The target is a STAS domain-containing protein from Planctomycetota, and the sequence here may be a single domain of it. The binding site is a mostly helical surface with adjoining loops and a strand.

Target sequence: MPLNTWSDDILIAELSDEPMFSEDMDGLLQRLEESVKSEESIPNIIVDLKSVATVNSSNLGALLKLRTTLGQNDRRILICSVSDGVWTALLATGLDRVFAFSEDVTTALAMLQLEG

The starting antibody Fv: VH: QVQLQESGPGLVKPSETLSLTCTVSGGSSSLSGYAWGWIRQPPGKGLEWIGSIYSSGKALYNPSLKSRVTISVDTSKNQFSLKMNSMTAADTAVYYCAREIVGRRSSDGRPAAGFIDYWGQGTLVTVSS VL: QSALTQPPSVSGAPGQRVAISCTGSSASIVVIDSLHWYQQLPRTAPKLLIYGGKYRASGVPDRFSGSQSGTSASLVITGLQPEDEADYFCQSFDVSLKSTVFGTGTKVTVL

Predicted structure:
């Protein structure tokens, strides 16, 4: 399972290249939509791209939808372990101005724990 | 402490080209790791983003201005510049340069990006017929 | 143009609370959950006040705070002081235009 519940408050999503990227993101988005409808607690999410070499526009759209859902519920998304190939796509779209990043999962966890 | 200073002419004739330079000093005055922006404010009005550039030379532009704007960077001088062609009276404004927190850089270790942490003092550019 | 809309002015007496709203035309285009706020004192450059919706910039008093609700965000000033009289701008990024977007601006008057 590419999802790791670090705590009640933080979920780590370990993504991979297609086709798993799209499948895992669809499942995550559906899970969050159901939690919102049911008024269940929603975690902050760390998206680990360690195993992702490239992204397409649909992948970036899914990440944006995830961010919007979390933001509307006062939760944060952090993206980490971004490869140069994925970074090039982020720069081309201006999304480096939209997402918050950290080097790795350990750093992302530290940043979210400072949220208190 | 990082400081940004705009320089260039304060008066431009209609149809001519505005050329402004921003010099970055203080701190470890490297352009790398940030985006560098130009913003303008007509007297008594709001803020309009013109465009931004990275130290690599890659730039983003406001679509409504893109056809007549060029931003450039000189990393050896810690400078970036704005050229705007075909100036009209509507382009009269205070022009600011700015440092933008983007990409893999987070301020204070917080999960946020896409904001300006330092502004230049601004320079008034008047377009007079 | 897709803009962030703010009330043109708000006012309050010293010690009172004021709130400045910032509303986008579409949440999927303008990123409300990462709104940033700038204070512009008369005849000065803007300076960063709030970033990431809720984090205060260095040196900003804790009477300034950010919040969001649905498709809008607010800057809240409690304990209003005479030196808070300024223009306030929100800012986000419009993904479809690949553009930084500033709000229309709000003048705060201290009575």
């Amino acid at each position: 399972m590419p999802l790791n519940t670090w705590s009640d408050d933080i979920l780590i999503a370990e993504l991979s290249d297609e086709p798993m990227f799209s499948e895992d993101m669809d499942g995550l988005l559906q899970r969050l939509e159901e939690s919102v409808k049911s008024e269940e607690s929603i975690p902050n999410i760390i998206v680990d791209l360690k195993s992702v070499a490239t992204v397409n526009s649909s992948n970036l759209g899914a990440l944006l939808k995830l961010r919007t859902t979390l933001g509307q519920n006062d939760r944060r998304i952090l993206i980490c372990s971004v490869s140069d190939g994925v970074w090039t796509a982020l720069l081309a779209t201006g999304l480096d101005r939209v997402f918050a990043f950290s080097e790795d999962v350990t750093t992302a966890l530290a940043m979210l724990q400072l949220e208190g | 402490q990082v400081q940004l200073q705009e320089s260039g002419p304060g008066l431009v004739k209609p149809s001519e080209t505005l050329s402004l330079t921003c010099t970055v000093s203080g701190g470890s005055s490297s352009l790398s790791g940030y985006a560098w922006g130009w913003i303008r404010q007509p007297p008594g009005k709001g803020l309009e983003w013109i465009g931004s550039i990275y130290s690599s030379g890659k730039a983003l532009y406001n679509p409504s201005l893109k056809s007549r704007v060029t931003i450039s960077v000189d990393t050896s001088k810690n400078q970036f510049s704005l050229k705007m062609n075909s100036m009209t009276a509507a382009d009269t404004a205070v022009y600011y340069c700015a440092r933008e927190i983007v990409g893999r850089r987070s301020s204070d270790g917080r999960p946020a990006a896409g904001f300006i942490d330092y502004w230049g003092q601004g320079t008034l550019v008047t377009v007079s017929s | 143009q897709s803009a962030l809309t703010q009330p043109p002015s708000v006012s309050g007496a010293p010690g009172q609370r004021v709130a400045i709203s910032c509303t986008g035309s579409s949440a999927s285009i303008v990123v409300i959950d990462s709104l940033h706020w700038y204070q512009q004192l008369p005849r000065t450059a803007p300076k960063l006040l709030i970033y990431g919706g809720k984090y205060r910039a260095s040196g900003v008093p804790d009477r300034f705070s950010g919040s969001q609700s649905g498709t809008s965000a607010s800057l809240v000033i409690t304990g209003l002081q005479p030196e808070d009289e300024a223009d306030y701008f929100c800012q986000s990024f419009d993904v479809s235009l690949k553009s930084t977007v500033f709000g229309t601006g709000t003048k705060v008057t201290v009575l």

All structures are models, and all binding outcomes are predictions drawn from them. Numbering runs sequentially along each chain. Binder residues are marked VH or VL, and unmarked residues are the target's.

In the starting design, the first running best, VH Tyr54, VH Glu100, VH Val102 and VL Phe93 gather around Arg97. CDR-H3 reaches toward Asp84, Trp87 and Met111, while VL meets Leu64, Arg67, Arg76 and Glu115.

## Round 1: VL 52 and 93

VL G52L with VL F93Y is expected to reduce affinity sharply. In the running best, the VL Gly52 backbone hydrogen-bonds to Arg76, and VL Phe93 packs against Gly94, Arg97 and Val98. The variant has no reliable pose, so the effects of the leucine's bulk and the tyrosine's hydroxyl cannot be separated.

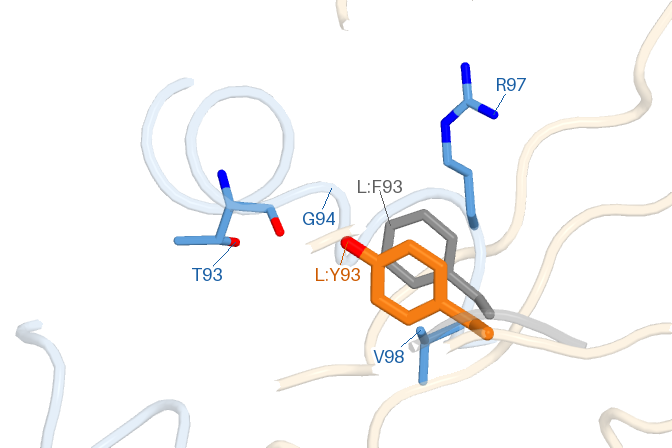
VL F93Y overlaid on the earlier pose near Gly94, Arg97 and Val98, with the old side chain gray, the new one orange and target residues blue. Each close-up shows one of several predicted models, with close polar atoms joined by dashes; the discussion ignores those that don't recur across predictions.

## Round 2: VH 114 and VL 31

Pairing VH G114L with VL V31P is far inferior by the score. VH Gly114 only grazes Arg97, while VL Val31 rests against Arg67. Either mutation could restrict its loop's shape, but no dependable complex emerges to show this.

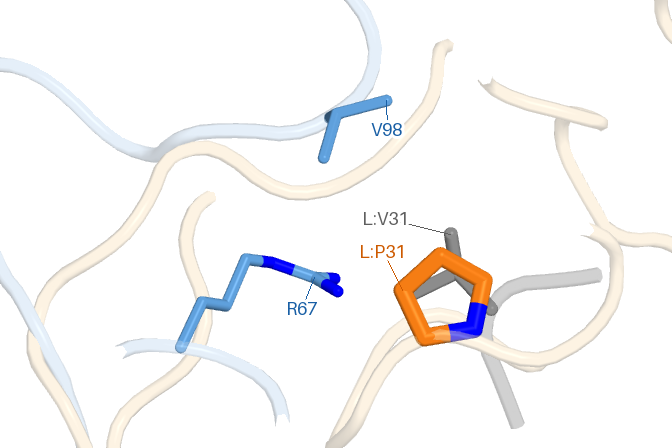
VL V31P placed on the earlier pose beside Arg67 and Val98.

## Round 3: VH 111

VH P111L alone brings a large drop in predicted affinity. The proline lies against Met111 and Glu115, and the leucine variant finds no convincing pose. Leucine is also hydrophobic, which suggests that the ring's shape or its restraint on CDR-H3 matters here.

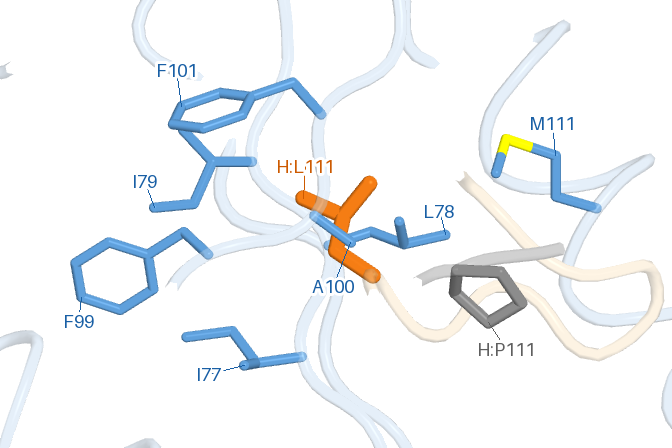
VH P111L superimposed on the earlier pose near Leu78, Phe101 and Met111.

## Round 4: VH 111 and VL 95

VH P111I plus VL V95T is expected to reduce affinity greatly. The proline is replaced again, and a hydroxyl is introduced where VL Val95 meets the nonpolar Leu64 and Leu95. Both are plausible costs, though the uncertain pose distinguishes neither.

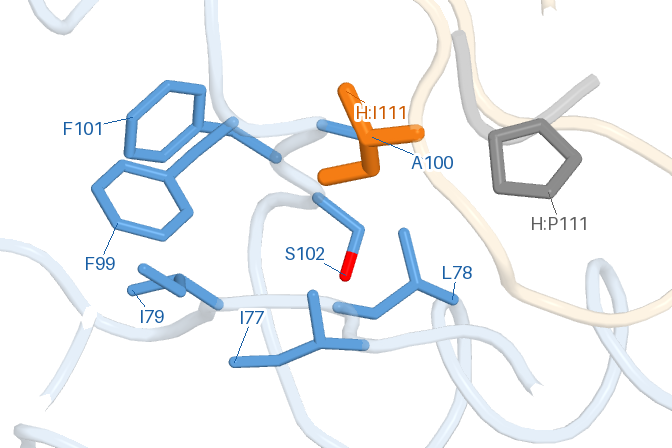
VH P111I overlaid on the earlier pose near Leu78, Ala100 and Phe101.

## Round 5: VH 114 and VL 93

By the score, VH G114L with VL F93I is far inferior. Both original residues sit by Arg97, where the mutations add bulk at the glycine and swap a flat ring for a branched chain. The model cannot place this variant with confidence.

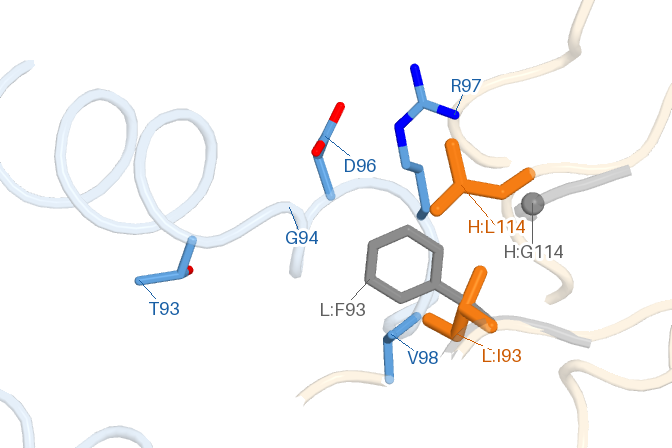
VL F93I and VH G114L set on the earlier pose around Gly94, Arg97 and Val98.

## Round 6: VH 60 and 114

Combining VH L60K and VH G114Q is expected to reduce affinity severely. VH Leu60 packs against Arg97, so lysine could bring like charges together, while glutamine might crowd the same arginine. With no trustworthy pose, both explanations are tentative.

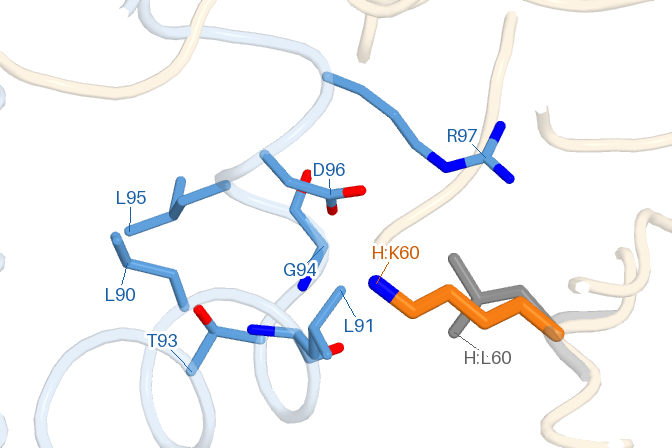
VH L60K laid onto the earlier pose near Leu91, Gly94 and Arg97.

## Round 7: VL 93

VL F93L is inferior by the score. Leucine keeps the contacts with Arg97 and Val98 but loses Gly94. Elsewhere, VH Tyr54 loses its hydrogen bond to Arg97, and VL Val31 leaves Arg67. New contacts from VL Ile32 to Gly71 and Gln72, and from VL Thr100 to Arg97, do not compensate. The broad phenyl ring probably covers this patch better.

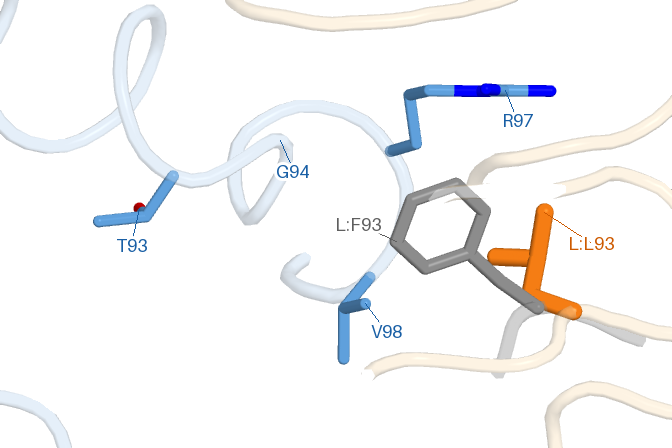
VL F93L beside Thr93, Gly94, Arg97 and Val98.

## Round 8: VH 111 and VL 34

Predicted affinity falls steeply with VH P111V and VL S34R. Besides removing the proline, this turns a serine that hydrogen-bonds to Arg67 into a long cation. Repulsion is possible, but no reliable pose is available to support it.

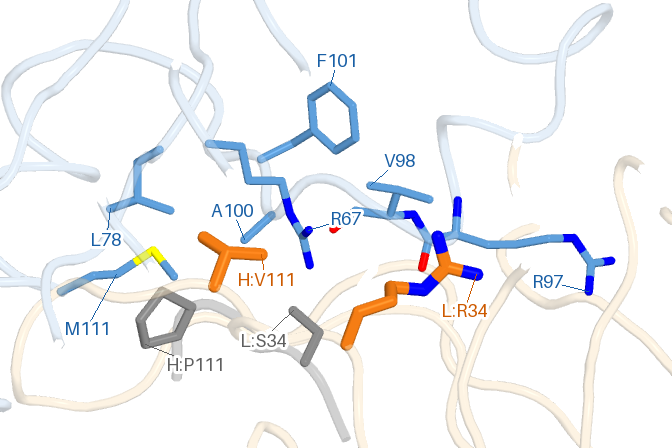
VH P111V and VL S34R overlaid on the earlier pose, with Arg67, Val98, Phe101 and Met111.

## Round 9: VL 52

On its own, VL G52L is far inferior by the score. The binding pose becomes uncertain, so this mutation could account for round 1 without VL F93Y. Since VL Gly52 meets Arg76 through its backbone, leucine may be disturbing the shape of CDR-L2.

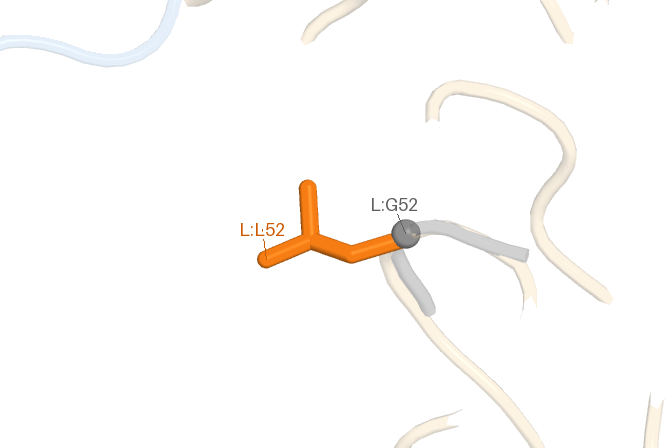
VL G52L on the earlier pose, with no target residue near enough to draw.

## Round 10: VH 111

VH P111W is expected to reduce affinity drastically. A large aromatic replaces the compact ring next to Met111, and no credible pose results. Leucine, isoleucine, valine and tryptophan have all appeared here in much poorer variants, consistent with a structural role for proline, though only leucine and tryptophan are tested alone.

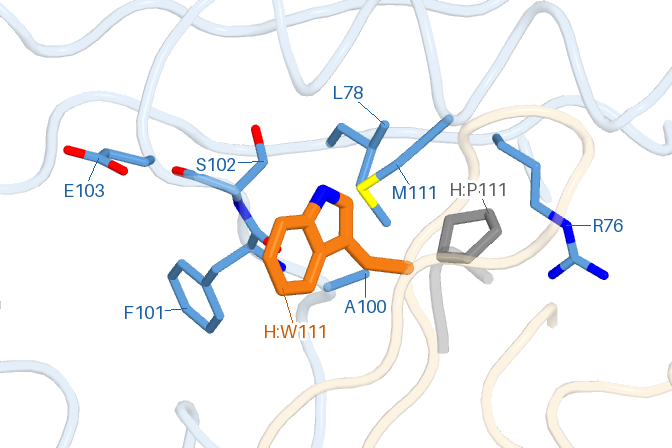
VH P111W superimposed on the earlier pose near Arg76, Phe101 and Met111.

## Round 11: VL 33 and 55

VL D33Q together with VL Y55D is far inferior by the score. VL Asp33 has a salt bridge to Arg67, and VL Tyr55 packs against and hydrogen-bonds to Glu115. The variant binds in a different modeled pose, with the glutamine brushing Glu103, Asp104 and Thr107 and the new aspartate making no lasting contact. Losing a charge pair and placing an acid near Glu115 may both disfavor the original arrangement.

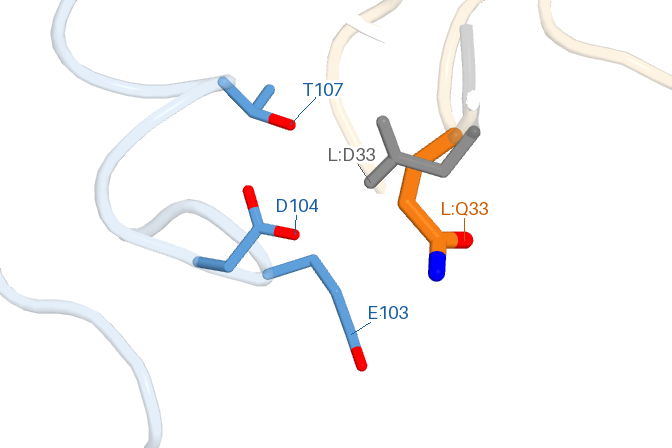
VL D33Q near Glu103, Asp104 and Thr107, with the old binder laid onto the new pose.

## Round 12: VH 54 and VL 98

VH Y54H with VL K98R is expected to enhance affinity, and this design becomes the running best. Histidine keeps the tyrosine's packing on Leu91 but gives up its interactions with Asp96 and Arg97. VH Ser52 now hydrogen-bonds to Arg97, and VH Val102 packs against Asp96. VL Arg98, like the lysine, touches Thr93 and bonds to the Ala92 backbone. The smaller ring may let its neighbors settle closer, but neither mutation can be credited alone.

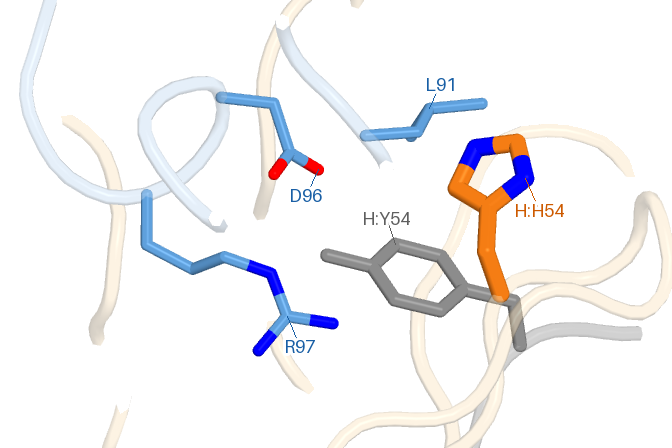
VH Y54H beside Leu91, Asp96 and Arg97.

## Round 13: VH 106 and 109

Adding VH S106I and VH G109L is expected to reduce affinity. In the new running best, both original residues just skim Met111, and neither replacement holds a target contact. VH Arg104 loses its bond to the Val82 backbone and VH Pro111 leaves Glu115, although VL Ile32 gains Asp74. The hydrophobic bulk seems to unsettle CDR-H3 without finding a surface to cover.

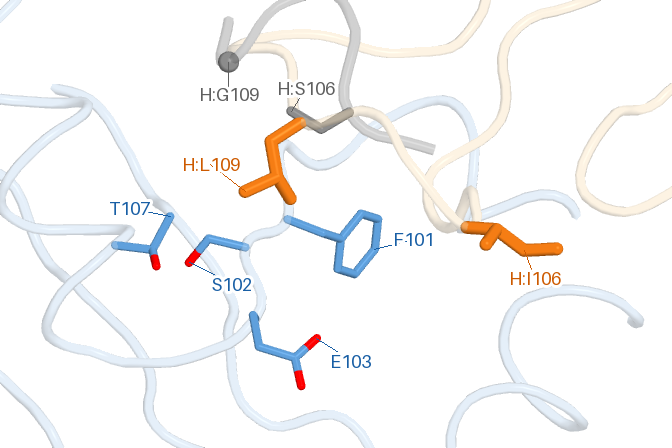
VH S106I and VH G109L near Phe101, Glu103 and Thr107, with the old binder placed on the new pose.

## Round 14: VH 60 and VL 32

The score rates VH L60W plus VL I32P far inferior to the running best. Tryptophan trades the leucine's contact with Arg97 for Ala92, Thr93 and Gly94. Proline still touches Gly71 but lacks the isoleucine's backbone hydrogen bond to Arg67. The contacts of VH Ser52 with Arg97, VH Lys58 with Ala92 and VH Val102 with Asp96 also disappear, so the wider disruption may outweigh the new packing.

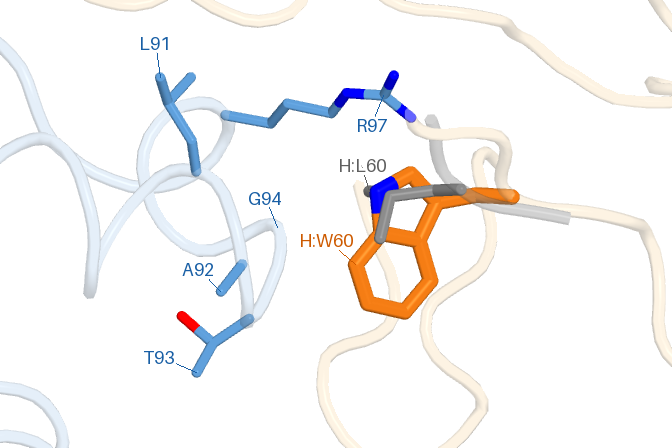
VH L60W beside Ala92, Thr93, Gly94 and Arg97.

## Round 15: VL 34

VL S34L is superior by the score and joins VH Y54H and VL K98R in the running best. The serine by now makes only marginal contact with Arg67, whereas leucine packs against Val98, a natural nonpolar partner. The pose shifts: VH Arg104 releases Val82 and Trp87, VH Val102 leaves Asp96, and VH Arg105 packs on Val82 and bonds to the backbones of Val82 and Ser83. The gain may reflect both the local packing and this rearrangement.

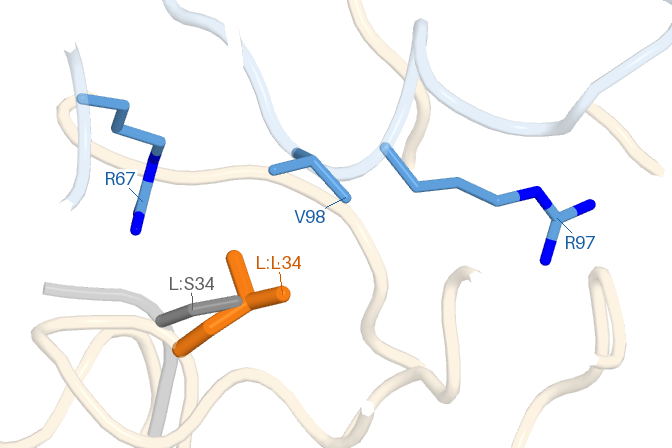
VL S34L beside Arg67, Arg97 and Val98.

## Round 16: VH 102 and VL 95

VH V102G with VL V95M is expected to reduce affinity substantially. Glycine loses the valine's packing against Arg97 and only brushes Trp87 and Asp96. Methionine keeps Leu64 but exchanges Leu95 for Val98. As the pose shifts, VH Arg105 leaves Val82 and Ser83, VH Arg104 returns to Val82 and Trp87, and VH Pro111 meets Arg76. Poorer enclosure of Arg97 is one plausible cause, though the mutations are not tested separately.

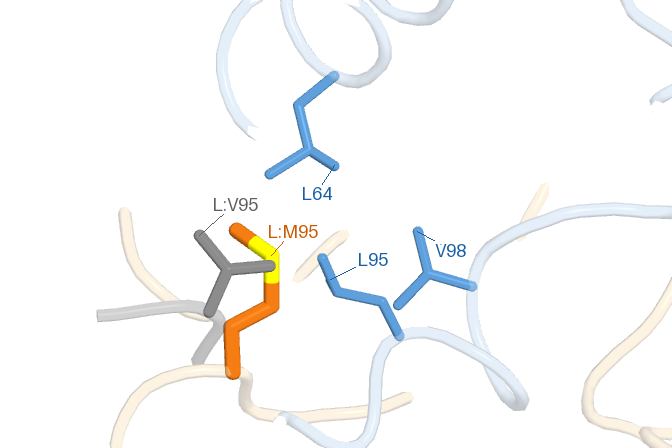
VL V95M beside Leu64, Leu95 and Val98.

## The overall best

The round 15 design, carrying VH Y54H, VL S34L and VL K98R, is the best overall. It is far superior to the start by the score, and its interface is modeled with confidence.

Its sequence: VH: QVQLQESGPGLVKPSETLSLTCTVSGGSSSLSGYAWGWIRQPPGKGLEWIGSIHSSGKALYNPSLKSRVTISVDTSKNQFSLKMNSMTAADTAVYYCAREIVGRRSSDGRPAAGFIDYWGQGTLVTVSS VL: QSALTQPPSVSGAPGQRVAISCTGSSASIVVIDLLHWYQQLPRTAPKLLIYGGKYRASGVPDRFSGSQSGTSASLVITGLQPEDEADYFCQSFDVSLRSTVFGTGTKVTVL

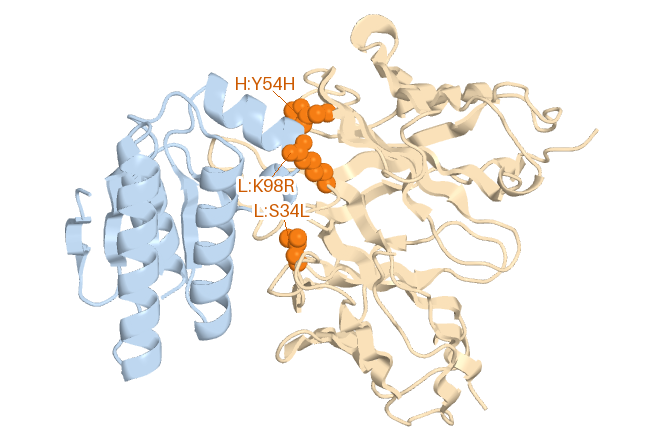
The whole final complex, with the target pale blue, the binder pale orange and side chains that differ from the start as orange spheres.

## What the target wants

The predictions favor a binder that surrounds Arg97. VH Glu100 supplies the opposite charge, VH Ser52 and VL Thr100 supply hydrogen bonds, and VH Val102, VH Ala113 and aromatic VL Phe93 pack against it. Next door, Asp96 pairs backbone to backbone with VH Gly103.

The nearby nonpolar surface suits hydrophobic side chains: VL Leu34 and VL Val30 on Val98, and VL Val95 on Leu64 and Leu95. VH His54 covers Leu91, VL Arg98 rests on Thr93, and VL Ile32 lies along Gly71 and Gln72. At the edge, a long cation, VH Arg105, pairs with Asp84, packs on Trp87 and bonds to the backbone of Val82 and Ser83.

Single mutations argue against leucine at VL 52 or VL 93, and for keeping VH Pro111. Paired mutations give weaker grounds to avoid enlarging the small CDR-H3 residues, adding prolines to CDR-L1, stripping the side chain from VH 102 or placing positive charge against Arg67 or Arg97.